Researcher: The target is a cyclophilin-like domain-containing protein from Pasteurellaceae: MRKTGLLSLLLSIFMLPNAAAENTVKYRGNTMNITIGQSTFSTELADTKAAQELTALLPLTLEMQDHLSNEKFAELPKDLSRNDQAVGRIEAGDIMLWGGNTLVVFYESFQSSYRYTKLGKIKNTAQLKNAVGAGKVTMTFSP

The starting nanobody, numbered sequentially along its chain, is: QVQLQESGGGLVQPGGSLRLSCAASGTTYPLGFMGWYRQAPGKERELVASIDIYPKAKYAESVEGRFTISRDNVKNTLYLQMNSLKPEDTAMYYCRDDERDSWGQGTQVTVSS

Predicted structure:
Amino acid sequence: MRKTGLLSLLLSIFMLPNAAAENTVKYRGNTMNITIGQSTFSTELADTKAAQELTALLPLTLEMQDHLSNEKFAELPKDLSRNDQAVGRIEAGDIMLWGGNTLVVFYESFQSSYRYTKLGKIKNTAQLKNAVGAGKVTMTFSP
Amino acid sequence: QVQLQESGGGLVQPGGSLRLSCAASGTTYPLGFMGWYRQAPGKERELVASIDIYPKAKYAESVEGRFTISRDNVKNTLYLQMNSLKPEDTAMYYCRDDERDSWGQGTQVTVSS
């Protein structure tokens, strides 16, 4: 198992430059849409195995629950491959995988010490917070 | 790299209650997916309850309705409230950090008349 003791320096984690340190293939044609009520948001999928696996599950309609007025989350129908990384700063529109099967859509920006696998990001977030609203919200994820 | 220390076990009569605690230290990032497991003599270790950061909790069927898992992220402490205890709950109880695959030493719970 890798040395989790590397986590002794949260500042070091926040300063890690290596989100692109892997030999990754850029998915230029890989997009996903999120429909919330009457609004549709275009996303850019991350260059991760989990993001590829997510596309194989689409379309999905999920009843999303709210967490801390920062993010909406729901369980996926199956586990995806994890490659958890320290994120540091979450930005509104970030889409992450927690714990293998939890899809998370962030609608606020803030500092986070948690580790996630990147799934993607919403390109234009200007109306995102208004669209998701307070509480539970239904989101449809489609090719 | 995380160190987990369980406490709160002991001897209790059937129908009684215990609250287990698991204090975590030695980590520079917060706890993620955590769980309580138990092992009775001669049996395999089994999941009792799990909880994540949202906090989504899941329970073994044998304890649902009687046990409650919870967490305090400020204190980095995991709890298991055990009510309506039965002799079948007698076991060594272990806290696990699932993300780091780390275990505590265990705390004994004995339910007998």
């Amino acid at each position: 198992m890798r040395k989790t003791g590397l986590l002794s320096l949260l500042l070091s984690i926040f300063m890690l430059p290596n989100a692109a340190a892997e030999n990754t293939v850029k998915y230029r044609g890989n997009t996903m849409n999120i429909t919330i009520g009457q609004s549709t948001f275009s996303t850019e999928l991350a260059d991760t195995k989990a993001a590829q696996e997510l596309t194989a599950l689409l379309p999905l309609t999920l009843e999303m629950q709210d967490h801390l007025s920062n993010e909406k989350f729901a369980e996926l129908p199956k586990d995806l491959s994890r490659n958890d990384q320290a994120v540091g700063r979450i930005e509104a529109g970030d889409i992450m995988l927690w714990g293998g099967n939890t899809l998370v859509v962030f609608y606020e920006s803030f500092q986070s010490s948690y580790r996630y696998t990147k799934l993607g990001k919403i390109k234009n977030t200007a109306q995102l917070k208004n669209a998701v609203g307070a509480g539970k919200v239904t989101m449809t994820f489609s090719p | 790299q995380v160190q987990l220390q369980e406490s709160g076990g002991g001897l209790v009569q059937p129908g009684g209650s215990l609250r287990l605690s698991c204090a975590a230290s030695g980590t520079t990032y917060p706890l993620g997916f955590m769980g309580w497991y138990r092992q009775a003599p001669g049996k395999e270790r089994e999941l009792v309850a799990s909880i994540d950061i949202y906090p989504k909790a899941k329970y073994a069927e044998s304890v649902e309705g009687r046990f409650t898992i919870s967490r305090d992220n400020v204190k980095n402490t995991l709890y298991l409230q055990m009510n309506s205890l039965k002799p079948e709950d007698t076991a060594m109880y272990y806290c696990r950090d699932d993300e780091r695959d780390s275990w505590g030493q265990g705390t004994q719970v004995t339910v007998s008349s």

Modeller: All the structures and binding outcomes here come from prediction, not measurement.

Researcher: The first trial is P30M, in the binder's CDR1. Does it bind worse than the starting design, our template?

Modeller: Yes, it is predicted to bind worse. Pro30 rests against the target's Tyr114, whereas the methionine variant has no reliable pose. Proline restricts the backbone, so a flexible replacement may leave the loop less well shaped for the target.

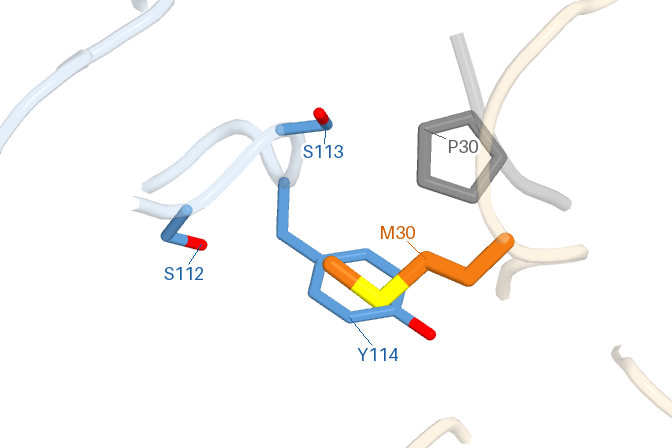
P30M laid onto the earlier pose near the target's Ser112, Ser113 and Tyr114, with the old side chain gray, the new one orange and target residues blue. In every panel, a dashed line is a polar contact in that particular model; the text goes by what most predictions agree on, which may be fewer bonds.

Researcher: What's the likely effect of D52Y and K56L in CDR2, together with E99Y in CDR3?

Modeller: Likely a loss in binding. In the template, Asp52 lies against the target's Trp98, Lys56 makes a salt bridge to its Glu75 and a hydrogen bond to its Thr102, and Glu99 has no stable contact. The variant cannot be placed with confidence. Leucine cannot make lysine's polar bonds, but the three changes can't be judged separately.

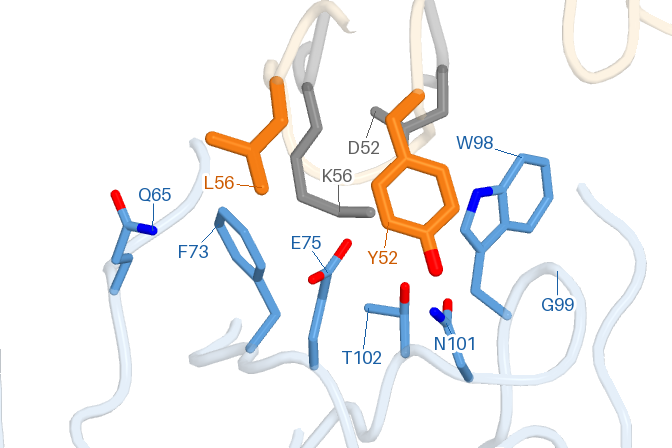
D52Y and K56L laid onto the earlier pose, with target residues including Glu75, Trp98 and Thr102.

Researcher: Tell me whether Y54H, in CDR2, loses or gains affinity relative to the template.

Modeller: It loses predicted affinity. The binder's Tyr54 sits among the target's His67, Phe73, Trp98, Thr102 and Val104, and hydrogen-bonds to its Tyr116. With histidine, no dependable pose emerges. The smaller, more polar ring probably cannot both fill this largely hydrophobic pocket and reach the bonding partner.

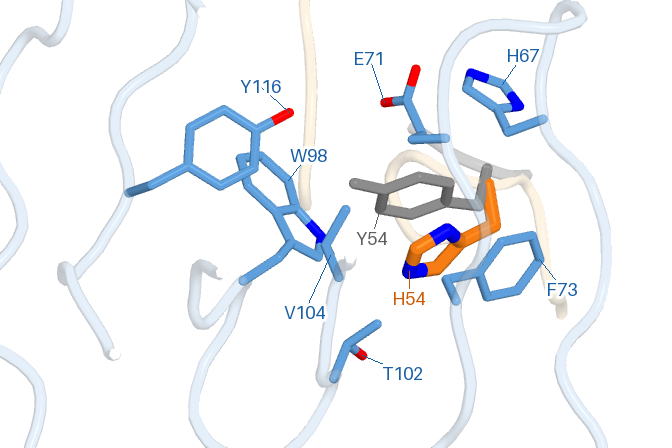
Y54H laid onto the earlier pose among the target's His67, Phe73, Trp98 and Tyr116.

Researcher: Which direction does affinity move with K56F alone?

Modeller: Downward, in the prediction, and the pose becomes uncertain. Phenylalanine has neither the charge to pair with the target's Glu75 nor a donor for its Thr102. That suggests this spot prefers a polar partner to a hydrophobic one.

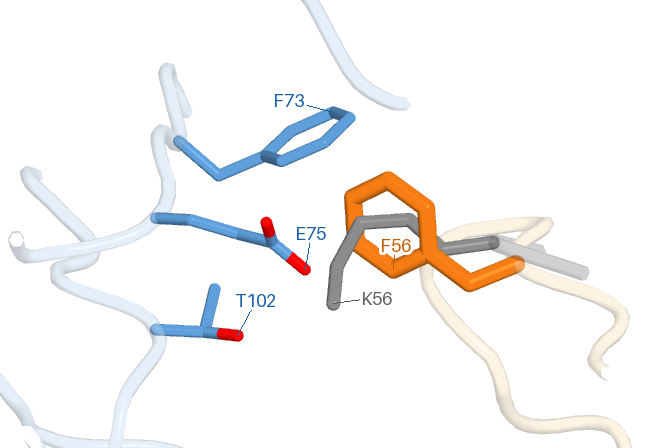
K56F with the target's Phe73, Glu75 and Thr102.

Researcher: Does G32N, in CDR1, cost us anything in binding?

Modeller: No, predicted binding holds about level. Gly32 only grazes the target's Trp98, while Asn32 lies against its Tyr114 and hydrogen-bonds to it. However, the pose shifts and the binder's Pro30 loses its own contact with that tyrosine, so gain and loss may cancel. The template keeps glycine.

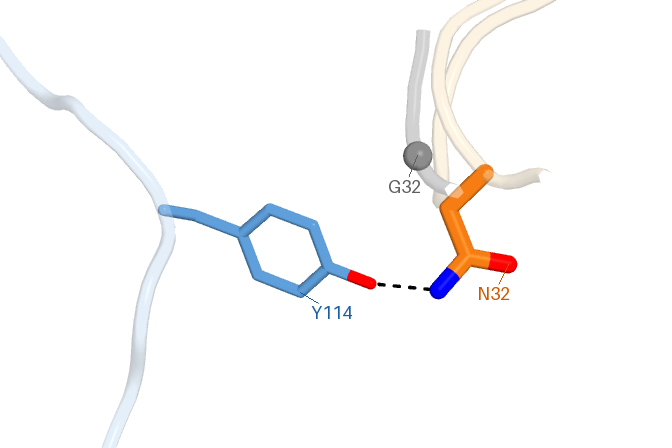
G32N beside the target's Tyr114, with the old binder laid onto the new pose.

Researcher: Is the binder worse than the template after P55F, in CDR2?

Modeller: No, it is predicted to bind far better, and it becomes the template. Pro55 has no lasting contact, whereas Phe55 packs against the target's Phe73, a pairing that can shield both hydrophobic rings from water.

The pose also shifts. The binder's Pro30 now leans on the target's Leu68 and trades its packing on Tyr114 for a backbone hydrogen bond to it. Asn73, in the binder's framework, gains a hydrogen bond to the target's His67, while the binder's Lys56 loses its bond to Thr102. The benefit may come from this reseating as well as from the new ring.

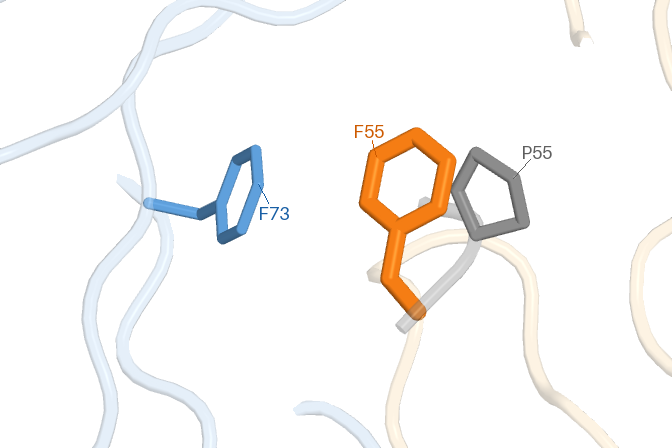
P55F beside the target's Phe73.

Researcher: What's the likely effect of F55W at that same position?

Modeller: Likely a loss in binding, so Phe55 stays. Tryptophan still meets the target's Phe73 and also reaches its Gln65, and the binder's Tyr54 adds packing against the target's Tyr116. But the hydrogen bonds from the binder's Pro30 backbone and Asn73 disappear. The larger ring may nudge the binder out of place, costing more than the extra surface earns.

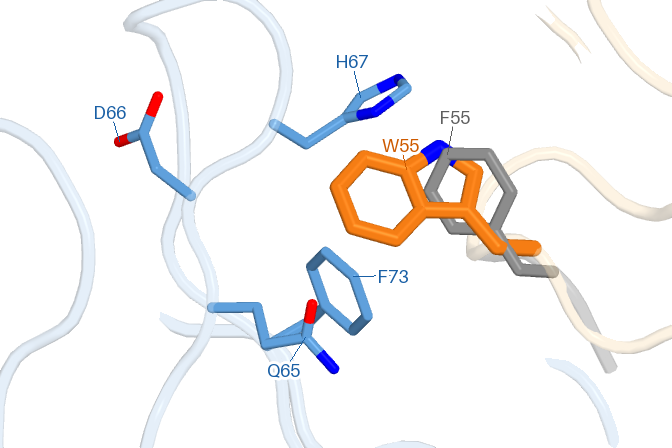
F55W with the target's Gln65, Asp66, His67 and Phe73.

Researcher: Does L31F, in CDR1, lose or gain affinity?

Modeller: Neither, by the prediction. Leu31 just brushes the target's Tyr114, and Phe31 makes a backbone hydrogen bond to it. That bond doesn't use the new ring, which seems to add little. The template is unchanged.

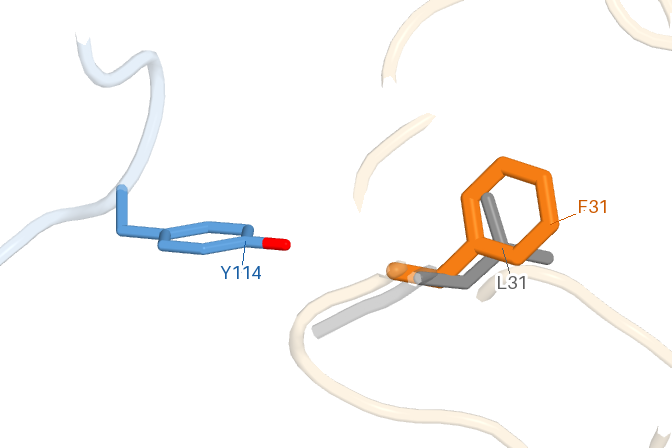
L31F beside the target's Tyr114.

Researcher: Which way does affinity move with P30Y, G32A and Y54P together?

Modeller: Sharply downward in the prediction, with no trustworthy pose. In the template, Pro30 engages the target's Leu68 and Tyr114, Gly32 is marginal, and Tyr54 fills its pocket, now hydrogen-bonding to the target's Glu71 as well as Tyr116. Proline offers neither tyrosine's ring nor its hydroxyl, a plausible cause, though the CDR1 changes may contribute.

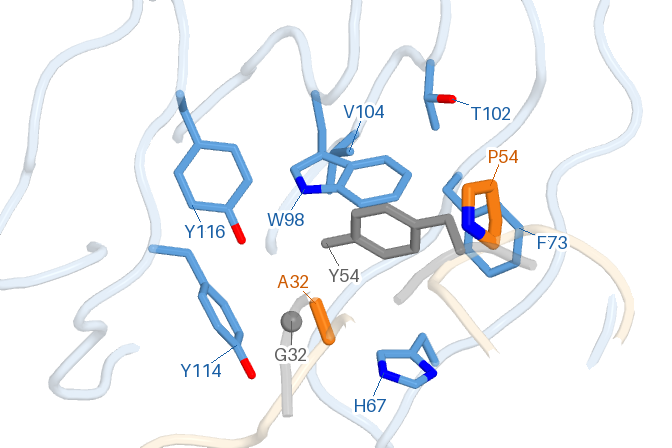
Y54P and G32A with target residues including His67, Trp98, Tyr114 and Tyr116.

Researcher: Does combining G32A, F55W and K56V cost us anything?

Modeller: Yes, a great deal of predicted binding, and the placement becomes unreliable. The binder's Gly32 has only glancing contacts, but Phe55 lies on the target's Phe73, and Lys56 now hydrogen-bonds to its Asn101, which valine's side chain cannot do. F55W is already unfavorable alone; the other two changes may deepen the loss, in unknown shares.

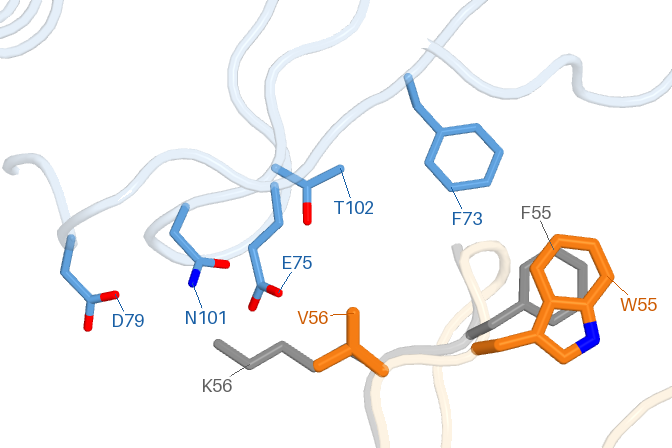
K56V and F55W laid onto the earlier pose near the target's Phe73, Glu75 and Asn101.

Researcher: Is the binder worse than the template after L31F, Y54N and E99D?

Modeller: Yes, it is predicted to be far worse and has no settled pose. The binder's Leu31 and Glu99 scarcely reach the target's Tyr114, and L31F alone is neutral. Suspicion therefore falls on Y54N, which puts a short amide where a ring spans the pocket, though this trial doesn't isolate it.

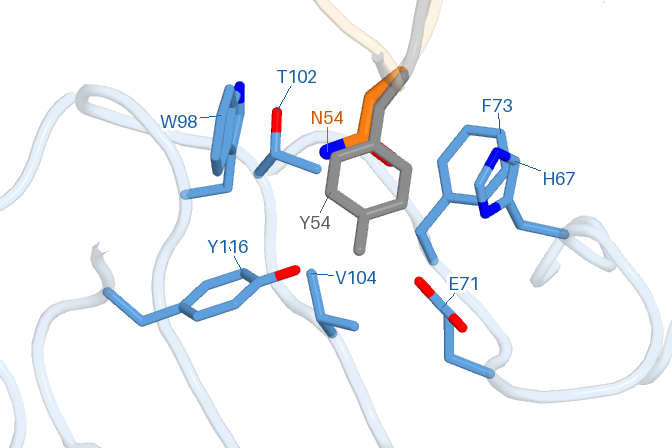
Y54N laid onto the earlier pose among the target's Glu71, Phe73, Trp98 and Tyr116.

Researcher: What's the likely effect of L31S, Y54W and E99D?

Modeller: Likely a large loss, again without a credible pose. The binder's positions 31 and 99 are peripheral, so position 54 is the natural suspect, if unproven. Tryptophan is aromatic, but it is bulkier and lacks tyrosine's hydroxyl for bonding to the target's Glu71 and Tyr116.

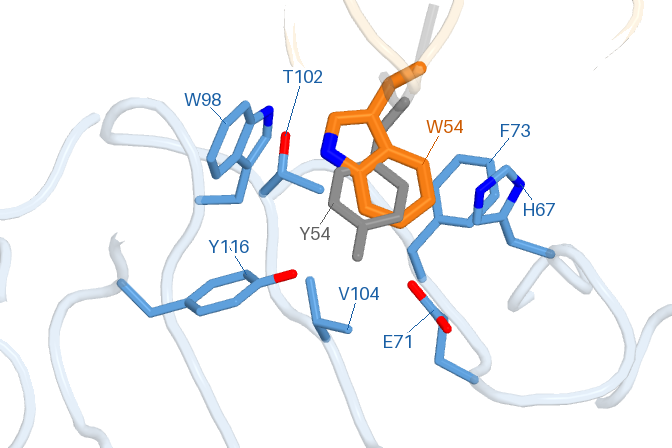
Y54W among the target's His67, Glu71, Phe73, Trp98 and Tyr116.

Researcher: Tell me whether I53L, in CDR2, loses or gains affinity.

Modeller: It gains predicted affinity and becomes the template. Leucine packs against the same target residues as isoleucine: His67, Trp98 and Tyr114. The one addition is that the binder's Phe55 now also meets His67. Moving the side chain's branch away from the backbone may let the loop nestle better among these rings, though the contacts explain little.

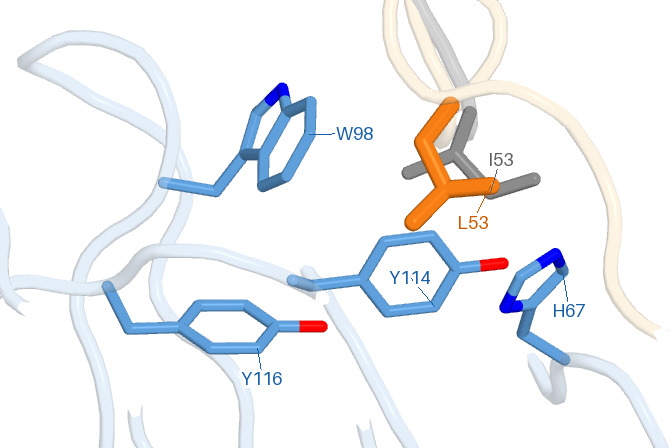
I53L with the target's His67, Trp98, Tyr114 and Tyr116.

Researcher: Which direction does affinity move with Y54T?

Modeller: Steeply downward, the prediction says, and no convincing pose remains. Threonine has a hydroxyl, but is probably too short to carry it to the target's Glu71 and Tyr116, or to replace the ring's packing against His67, Phe73 and Trp98. As a lone change, it points directly to the binder's reliance on Tyr54.

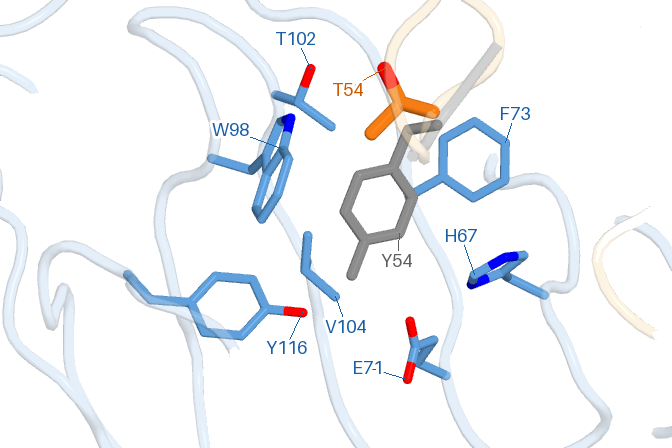
Y54T laid onto the earlier pose among the target's His67, Glu71, Phe73, Trp98 and Tyr116.

Researcher: Do Y29E and L31P in CDR1, with D52E in CDR2, cost us any binding?

Modeller: No, predicted binding improves, and all three enter the template. Tyr29 lies on the target's Phe110, whereas Glu29 settles against its Ser113 and Tyr114, hydrogen-bonding to both the side chain and backbone of Ser113. A carboxylate suits such donors on a loop.

The binder's position 31 has no stable contact before or after, though proline might stiffen CDR1. Glu52 keeps Asp52's hydrogen bond to the target's Trp98, without the packing. The bonds from Glu29 are the most visible addition, but no single change can take the credit.

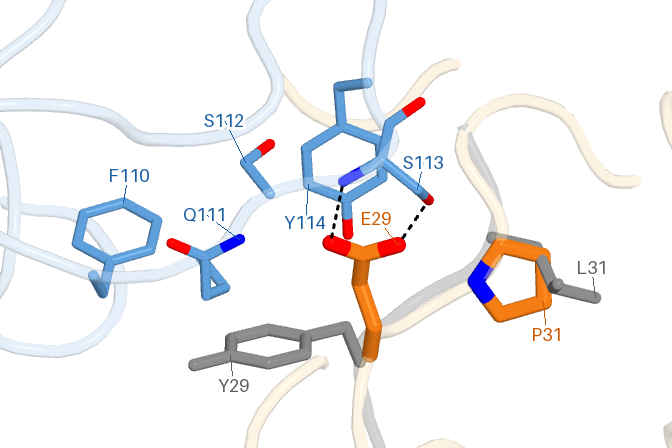
Y29E and L31P beside the target's loop from Phe110 to Tyr114, including Ser113.

Researcher: Is the binder worse than the template after E52H?

Modeller: Yes, it is predicted to be far worse, with no well-defined pose, so Glu52 stays. Glutamate, like aspartate before it, can accept a hydrogen bond from the ring NH of the target's Trp98. Histidine lacks the negative charge, and its rigid ring may be unable to line up for that bond.

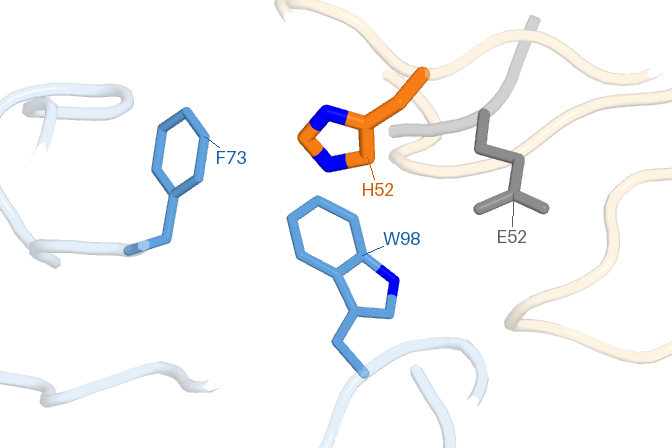
E52H with the target's Phe73 and Trp98.

Researcher: Which design is best overall?

Modeller: The one carrying Y29E, L31P, D52E, I53L and P55F. It has a confident modelled interface and is predicted to bind far better than the start: QVQLQESGGGLVQPGGSLRLSCAASGTTEPPGFMGWYRQAPGKERELVASIELYFKAKYAESVEGRFTISRDNVKNTLYLQMNSLKPEDTAMYYCRDDERDSWGQGTQVTVSS

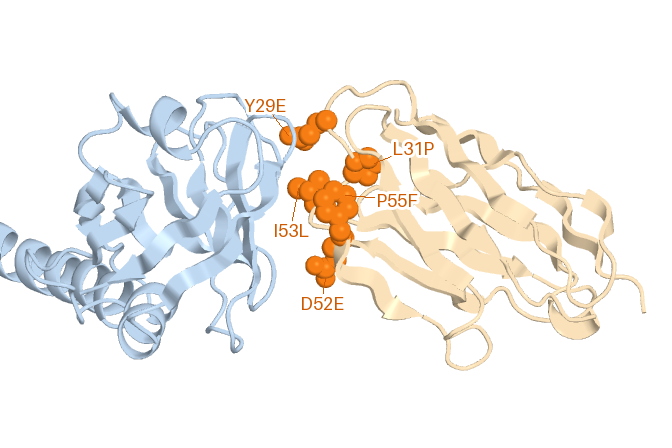
The final complex, with the target pale blue, the binder pale orange and the side chains that differ from the start as orange spheres.

Researcher: What does this target want from a binder?

Modeller: The predictions favor a CDR2 that fits closely against the target's aromatic strand residues. At the center is the binder's Tyr54, with its ring among the target's His67, Phe73 and Trp98 and hydrogen bonds to Glu71 and Tyr116. Leucine at 53 and phenylalanine at 55 flank it with hydrophobic packing. Beyond them, the predictions favor an acidic residue at 52 for the target's Trp98 and lysine at 56 for its Asn101.

In CDR1, they favor proline at 30 against the target's Leu68 and Tyr114 and, less certainly, glutamate at 29 for its Ser113. The binder's Phe33 adds packing on Trp98, and its framework Asn73 bonds to His67, though neither is varied. Positions 31 and 32 look more tolerant.

The predictions argue against replacing the binder's Tyr54 or Pro30, enlarging Phe55 to tryptophan, putting a ring at 52, or making 56 hydrophobic.